# Editing a nanobody against a globin

The target is a globin from Aliiroseovarius: MDHLTRAQCLHSLDLLVGQEDAFAHAFFPLLFARAPELRVLFGDNIDDPTQQVRVLYRMMMAFAGNDVTLIAGLRLIGFRLAMRGLGADQAELMANTLIGTLKRQLGNSWQSDFAFAWRIEKEDALDAMALGADLMAA

The starting nanobody, numbered sequentially: QVQLQESGGGLVQPGGSLRLSCAASGTDVSLENMGWYRQAPGKERELVASIYPGDVTKYAESVEGRFTISRDNVKNTLYLQMNSLKPEDTAMYYCRDSTTMSWGQGTQVTVSS

Predicted structure:
Amino acid sequence: MDHLTRAQCLHSLDLLVGQEDAFAHAFFPLLFARAPELRVLFGDNIDDPTQQVRVLYRMMMAFAGNDVTLIAGLRLIGFRLAMRGLGADQAELMANTLIGTLKRQLGNSWQSDFAFAWRIEKEDALDAMALGADLMAA
Amino acid sequence: QVQLQESGGGLVQPGGSLRLSCAASGTDVSLENMGWYRQAPGKERELVASIYPGDVTKYAESVEGRFTISRDNVKNTLYLQMNSLKPEDTAMYYCRDSTTMSWGQGTQVTVSS
């Protein structure tokens, strides 16, 4: 993992501080409109605003490749997708929705280097979820 | 529980220097994403400086070249060295652990014109 690329992704998340509720309010309705089948991954309490912020922040940190424990969370998400007969298309849709919502929420604070960094870290996150899906098949 | 305690604020003349400290417990500043934020009267809280694994640092454009974020892993303390202070730097300064979303109580910096 490239420390500079990861730091760019983490920096974009730190610029989001103070906007977490607005970000979650934009993200979850959009995600579930695009892929209603994904709601089952987030549990019955996902409509609770505090839970939304916590779940979203952990997902963003995991996608940024912050540490091995958060990356293990992505493997678990991949495993849970596979349990429901879902796969790479849903994982990619979730990642693209997350990054797209972040860009929209940051607006003028979005930097061009963020786009490159998030593309790299997204690919690593999708690979981690694919590994988790493979564990389900085993 | 994560606890963050800022210190080192005060009144200083333009052009002066201050070093802010953030003593941490319940977290390891060497492993976490740490940052300094500030809030001036009537303004939104803003990211001033941040430090990430591998000691990668980021700065707001308004402070780059004047402020330096650093950490002491033995003392488990985050620092903000502020040089060439301007009246525009007057604000309450907060330490944050972005991994746990934890905040300190803040320390006031006042730069008198």

Nothing was measured in a lab; every structure and effect here is a computer prediction.

## CDR2 and the target's first helix

The first variant was S50->A/G54->S. Binder S50 grazed target H11 and D14, while G54 grazed target H3. With these edits engineered in, the target was predicted to find the nanobody a far looser partner. No reliable pose emerged, and such faint contacts left the loss unexplained.

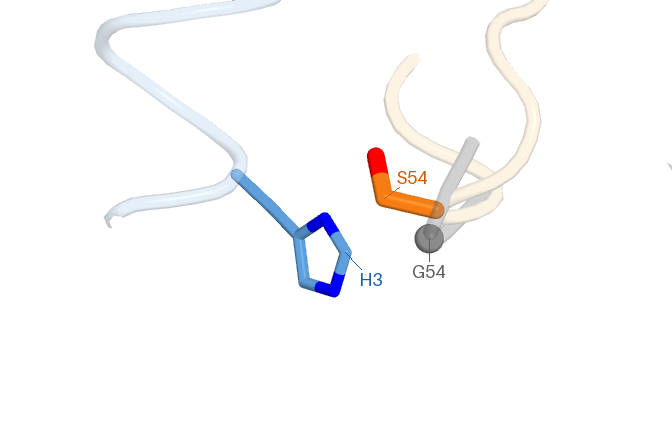
G54->S near target H3, overlaid on the earlier pose, with the old side chain gray, the new orange and target residues blue. Each close-up shows one of several predicted models, with close polar atoms joined by dashes; the description keeps to bonds found in a majority of the models.

Next came Y52->Q/P53->I. Binder Y52 lay against target A7, L10, H11 and D14, hydrogen-bonding to D14; P53 brushed target H3. With this pair, predicted binding weakened sharply. The pose was uncertain, perhaps because glutamine lacks tyrosine's broad ring.

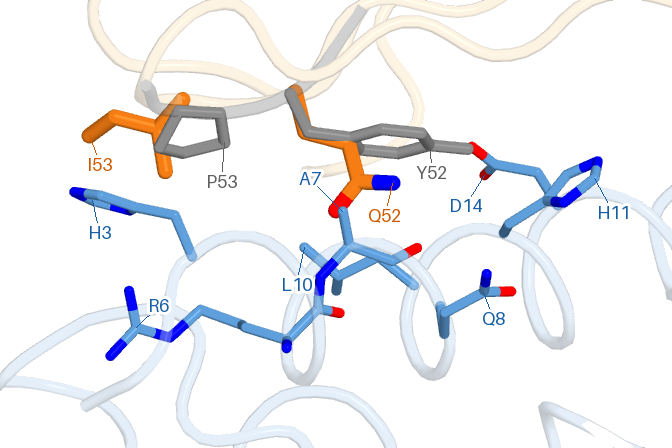
Y52->Q/P53->I overlaid on the earlier pose near target H3, A7, L10, H11 and D14.

P53->G/K58->F replaced that proline and a lysine resting on target H11. Modelled binding with these edits improved, and the variant became the running best. G53 still brushed target H3, while F58 covered target A7, Q8 and H11. Elsewhere, binder R96 lost its packing against target V17. A flat ring may suit this helix face better than a flexible, charged chain, though neither edit was tested alone.

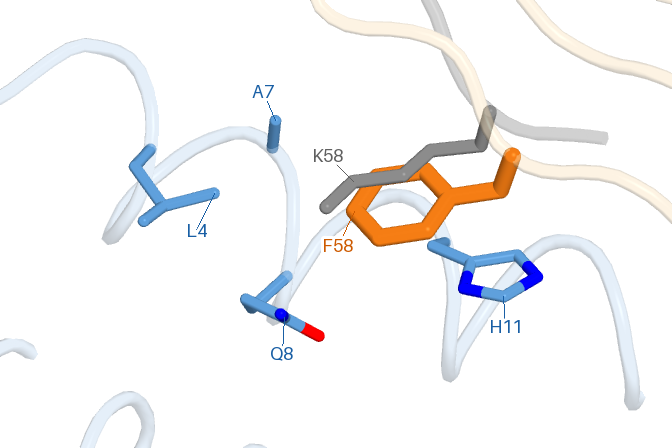
K58->F beside target L4, A7, Q8 and H11.

Y52->D/F58->H changed both binder rings flanking target A7 and H11. Judged against the running best, this variant's predicted hold was far looser. It had no dependable pose. Aspartate would put negative charge near target D14, a plausible source of repulsion.

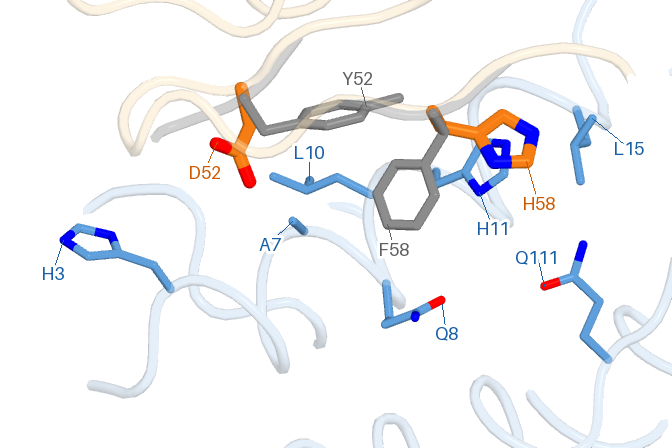
Y52->D/F58->H overlaid on the earlier pose near target A7, Q8, L10 and H11.

G54->A/V56->M altered the binder glycine grazing target H3 and the valine nestled against target H3, L4 and A7. As a result, predicted affinity was lost. M56 reached the same residues as valine, and A54 made no lasting contact, so the contacts offered little explanation.

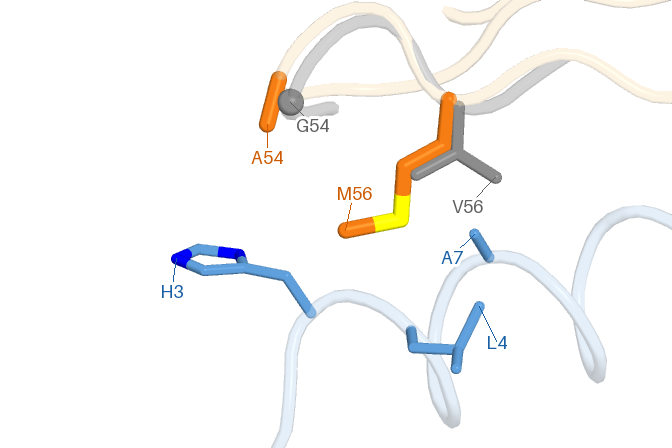
G54->A/V56->M beside target H3, L4 and A7.

## CDR3 and target D14

In R96->I/T99->W, the binder's arginine had formed a salt bridge with target D14, and its threonine had skimmed target M61 and N66. The target was expected to find this variant a much looser partner. W99 settled against target M61, but I96 made no stable contact. The added packing may have been poor compensation for the lost charge pair.

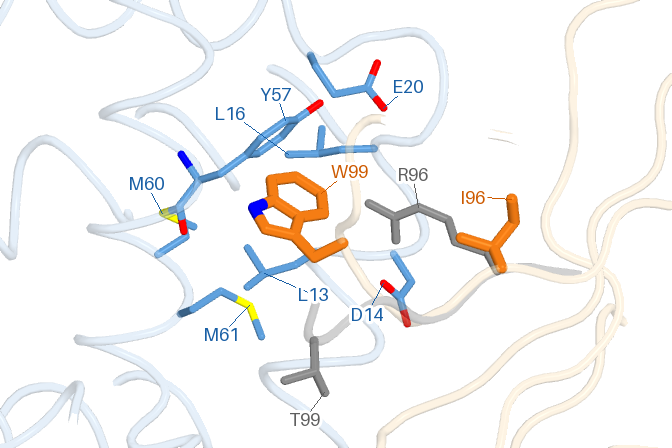
R96->I/T99->W near target D14, Y57, M60 and M61, with the old binder overlaid on the new pose.

## The surface around target A7 and H11

Y52->F/F58->D removed the binder hydroxyl bonded to target D14 and the ring covering target A7, Q8 and H11. With these edits, computed binding weakened greatly. No trustworthy pose remained. Phenylalanine preserves the ring at 52, but the missing hydrogen bond, the charge at 58 or both could have been responsible.

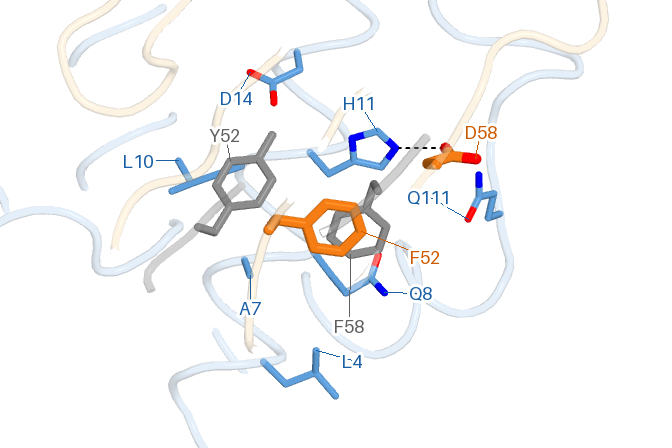
Y52->F/F58->D beside target A7, Q8, L10, H11 and D14.

Y52->E/G54->K put charges where the binder's tyrosine met target A7, L10, H11 and D14 and its glycine grazed target H3. Predicted binding with this pair worsened steeply. The placement was uncertain; glutamate probably fits poorly on a partly nonpolar patch beside another acid.

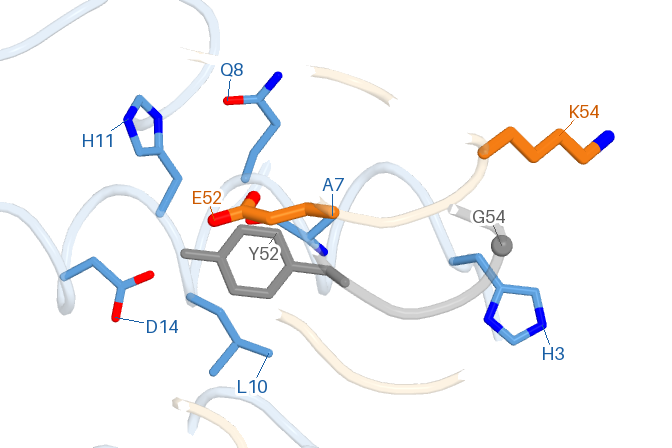
Y52->E/G54->K beside target H3, A7, L10, H11 and D14.

Y52->L/G54->K changed the same binder residues, this time with a hydrophobic replacement for the tyrosine bonded to target D14. Against the running best, its modelled hold was far looser. L52 still touched target A7, L10 and H11, and K54 leaned on target H3. However, target D14 lost both the hydrogen bond from 52 and its salt bridge with binder R96, and binder V56 left target H3. Hydrophobic packing at 52 may not be enough.

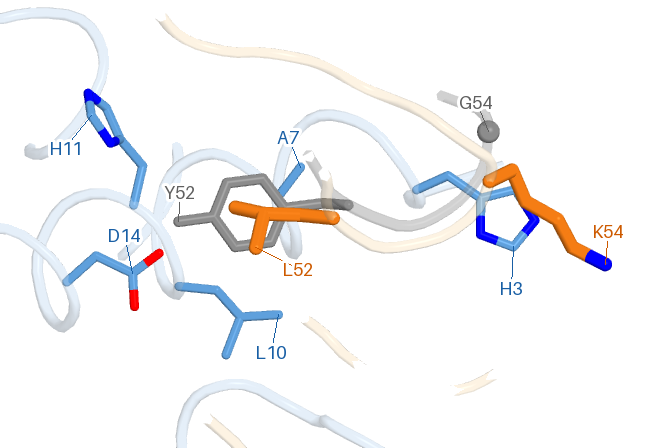
Y52->L/G54->K beside target H3, A7, L10, H11 and D14.

Y52->R/F58->Y offered target D14 a positive charge in place of the binder's tyrosine and added a hydroxyl to the ring on target A7, Q8 and H11. As a result, much predicted affinity was lost. With no credible pose, there was no evidence of a new salt bridge. Arginine may lack the shape this spot favors.

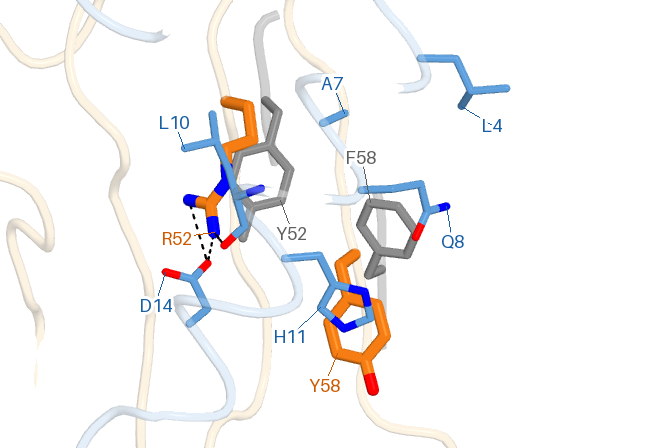
Y52->R/F58->Y beside target A7, Q8, L10, H11 and D14.

S50->G/V56->A trimmed the binder serine brushing target H11 and the valine against target H3, L4 and A7. The target was predicted to find this a far looser partner. G50 had no persistent contact, and A56 only skimmed target A7. The smaller side chains probably left the interface underfilled.

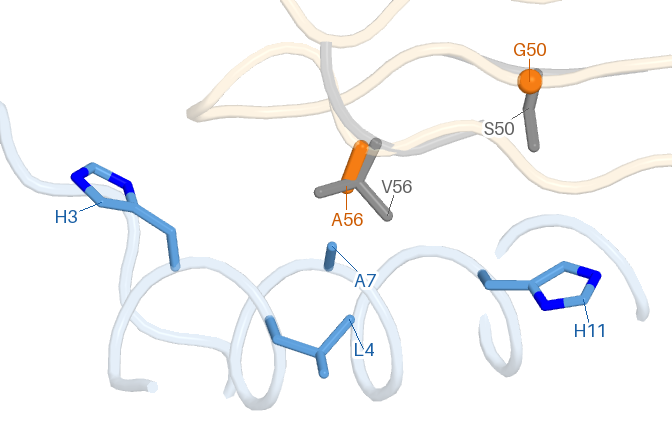
S50->G/V56->A beside target H3, L4, A7 and H11.

Y52->Q/G54->L replaced the binder ring spanning target A7, L10, H11 and D14 and the glycine near target H3. With these edits, predicted binding weakened markedly. Q52 kept a hydrogen bond to target D14 and touched A7 and L10, but not H11. L54 met target H3, while binder V56 lost target H3 and L4, and binder L47 lost target L15. The hydrogen bond apparently could not make up for the missing packing.

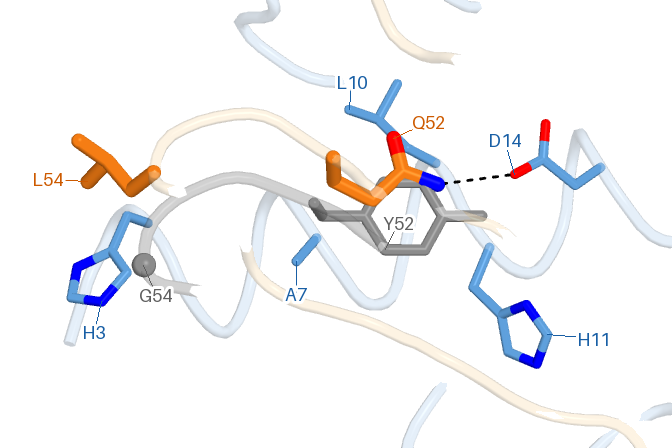
Y52->Q/G54->L beside target H3, A7, L10, H11 and D14.

Y52->D/V56->P changed the binder residues that together covered the target helix from H3 to D14. Computed binding with this pair worsened drastically. No pose could be trusted. Besides the possible repulsion from target D14, proline could have distorted the binder's backbone.

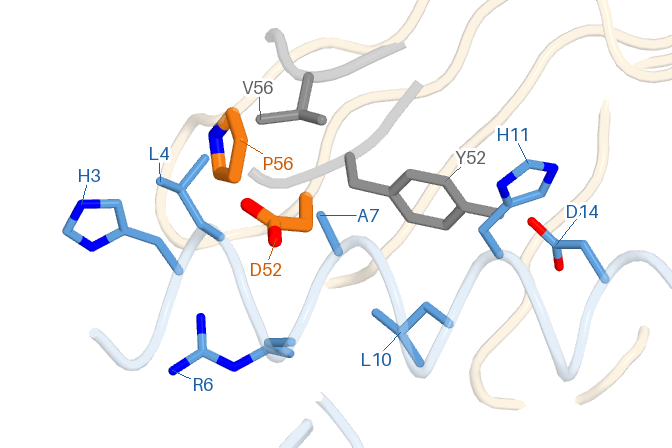
Y52->D/V56->P overlaid on the earlier pose near target H3, L4, A7, L10, H11 and D14.

## Across the three loops

G54->K/R96->I altered the binder glycine grazing target H3 and the arginine paired with target D14. Relative to the running best, its predicted hold was much looser. The pose was unresolved. Isoleucine cannot form a salt bridge, a likely contributor, though the glycine edit may also have mattered.

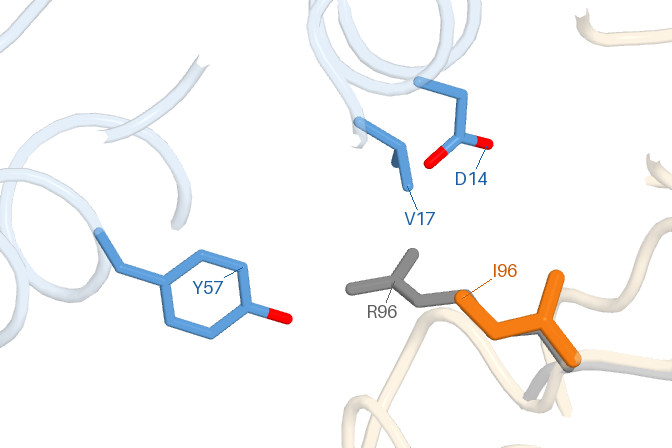
R96->I near target D14, V17 and Y57.

D28->I/S30->N changed binder CDR1 residues with no regular target contact. As a result, predicted affinity was neither appreciably gained nor lost, and the running best stayed. Both new residues remained off the interface, which probably explains the tolerance. Elsewhere, binder D55 gained a hydrogen bond to target H3, and binder V56 lost target L4.

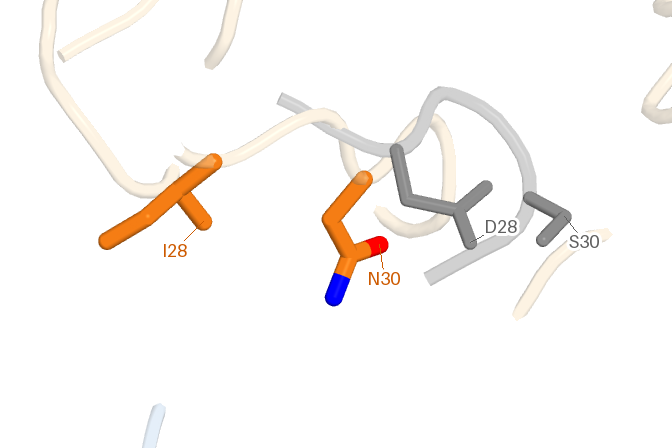
D28->I/S30->N with the old binder overlaid on the new pose and no target residue close enough to draw.

Y52->A/R96->W removed both the binder tyrosine's hydrogen bond and the arginine's salt bridge to target D14. The target was expected to find this variant a far looser partner. No convincing pose formed, plausibly because the acid lost those partners and alanine left the neighboring helix uncovered.

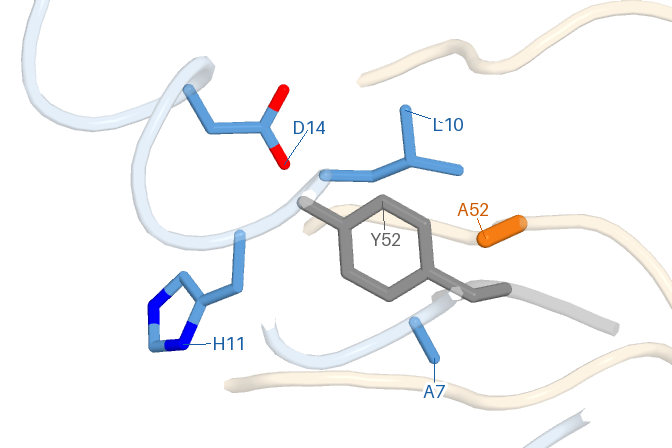
Y52->A beside target A7, L10, H11 and D14.

Y52->R/F58->K put positive charges in place of the binder rings flanking target A7 and H11. With these edits, modelled binding weakened severely. The pose was unreliable. Lysine at 58 had been workable in the starting design, which casts suspicion on R52 without isolating it.

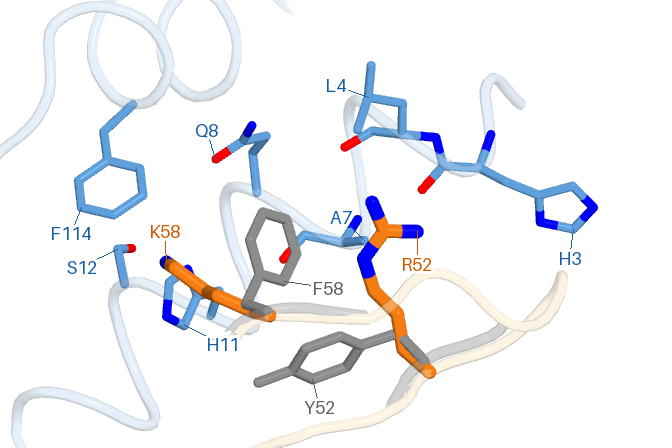
Y52->R/F58->K overlaid on the earlier pose near target A7, Q8 and H11.

S30->N/M101->F changed a binder serine with no regular contact and a CDR3 methionine resting on target Y57. Predicted binding with this pair improved greatly, making it the running best. F101 spread across target Y57, M60 and M61, while N30 stayed off the interface and binder N33 lost its hydrogen bond to target N66. Aromatic rings pack well against tyrosine and methionine, and S30->N had changed little alongside D28->I. That suggests a role for F101, though it was never tested alone.

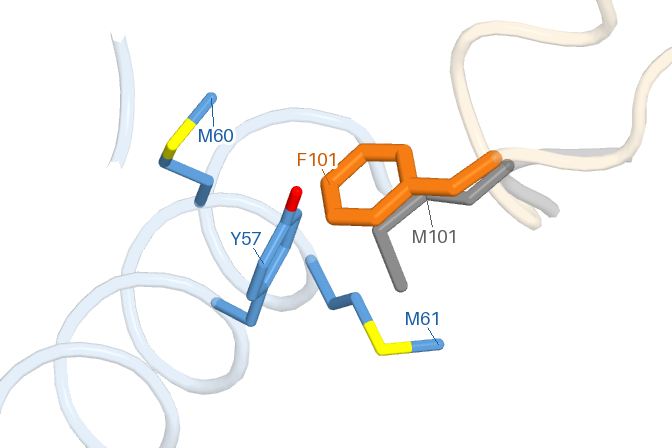
M101->F beside target Y57, M60 and M61.

## What this target wants

The best design carried S30->N/P53->G/K58->F/M101->F. It had a confidently modelled interface and was predicted to bind far better than the start.

Its sequence: QVQLQESGGGLVQPGGSLRLSCAASGTDVNLENMGWYRQAPGKERELVASIYGGDVTFYAESVEGRFTISRDNVKNTLYLQMNSLKPEDTAMYYCRDSTTFSWGQGTQVTVSS

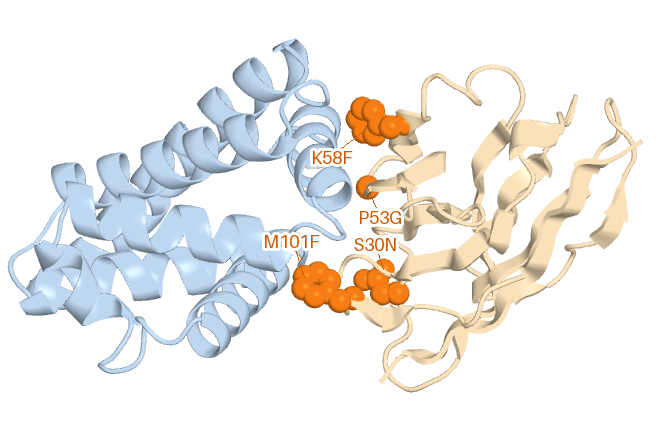
The final complex, with the target pale blue, the binder pale orange and side chains that differ from the start as orange spheres.

Because edits came in pairs, single-position preferences are inferences. The predictions favor aromatic rings at binder positions 58, over target A7, Q8 and H11, and 101, over target Y57, M60 and M61. At 52 they favor tyrosine, which both covers the helix and hydrogen-bonds to target D14. That acid also takes a salt bridge from binder R96 and a hydrogen bond from binder S98.

Around this core, the predictions favor a medium-sized, branched side chain, valine, at binder position 56, against target H3, L4 and A7. The binder's framework contributes too, although it was never varied: L47 lies against target D14 and L15, Y37 bonds to the backbone of target D14, and Y37 and W103 meet target V17.

The predictions argue against replacing binder Y52, removing the positive charge at 96, shrinking V56, or changing S50 or G54. Every variant that did so fared worse, even when it added a contact elsewhere.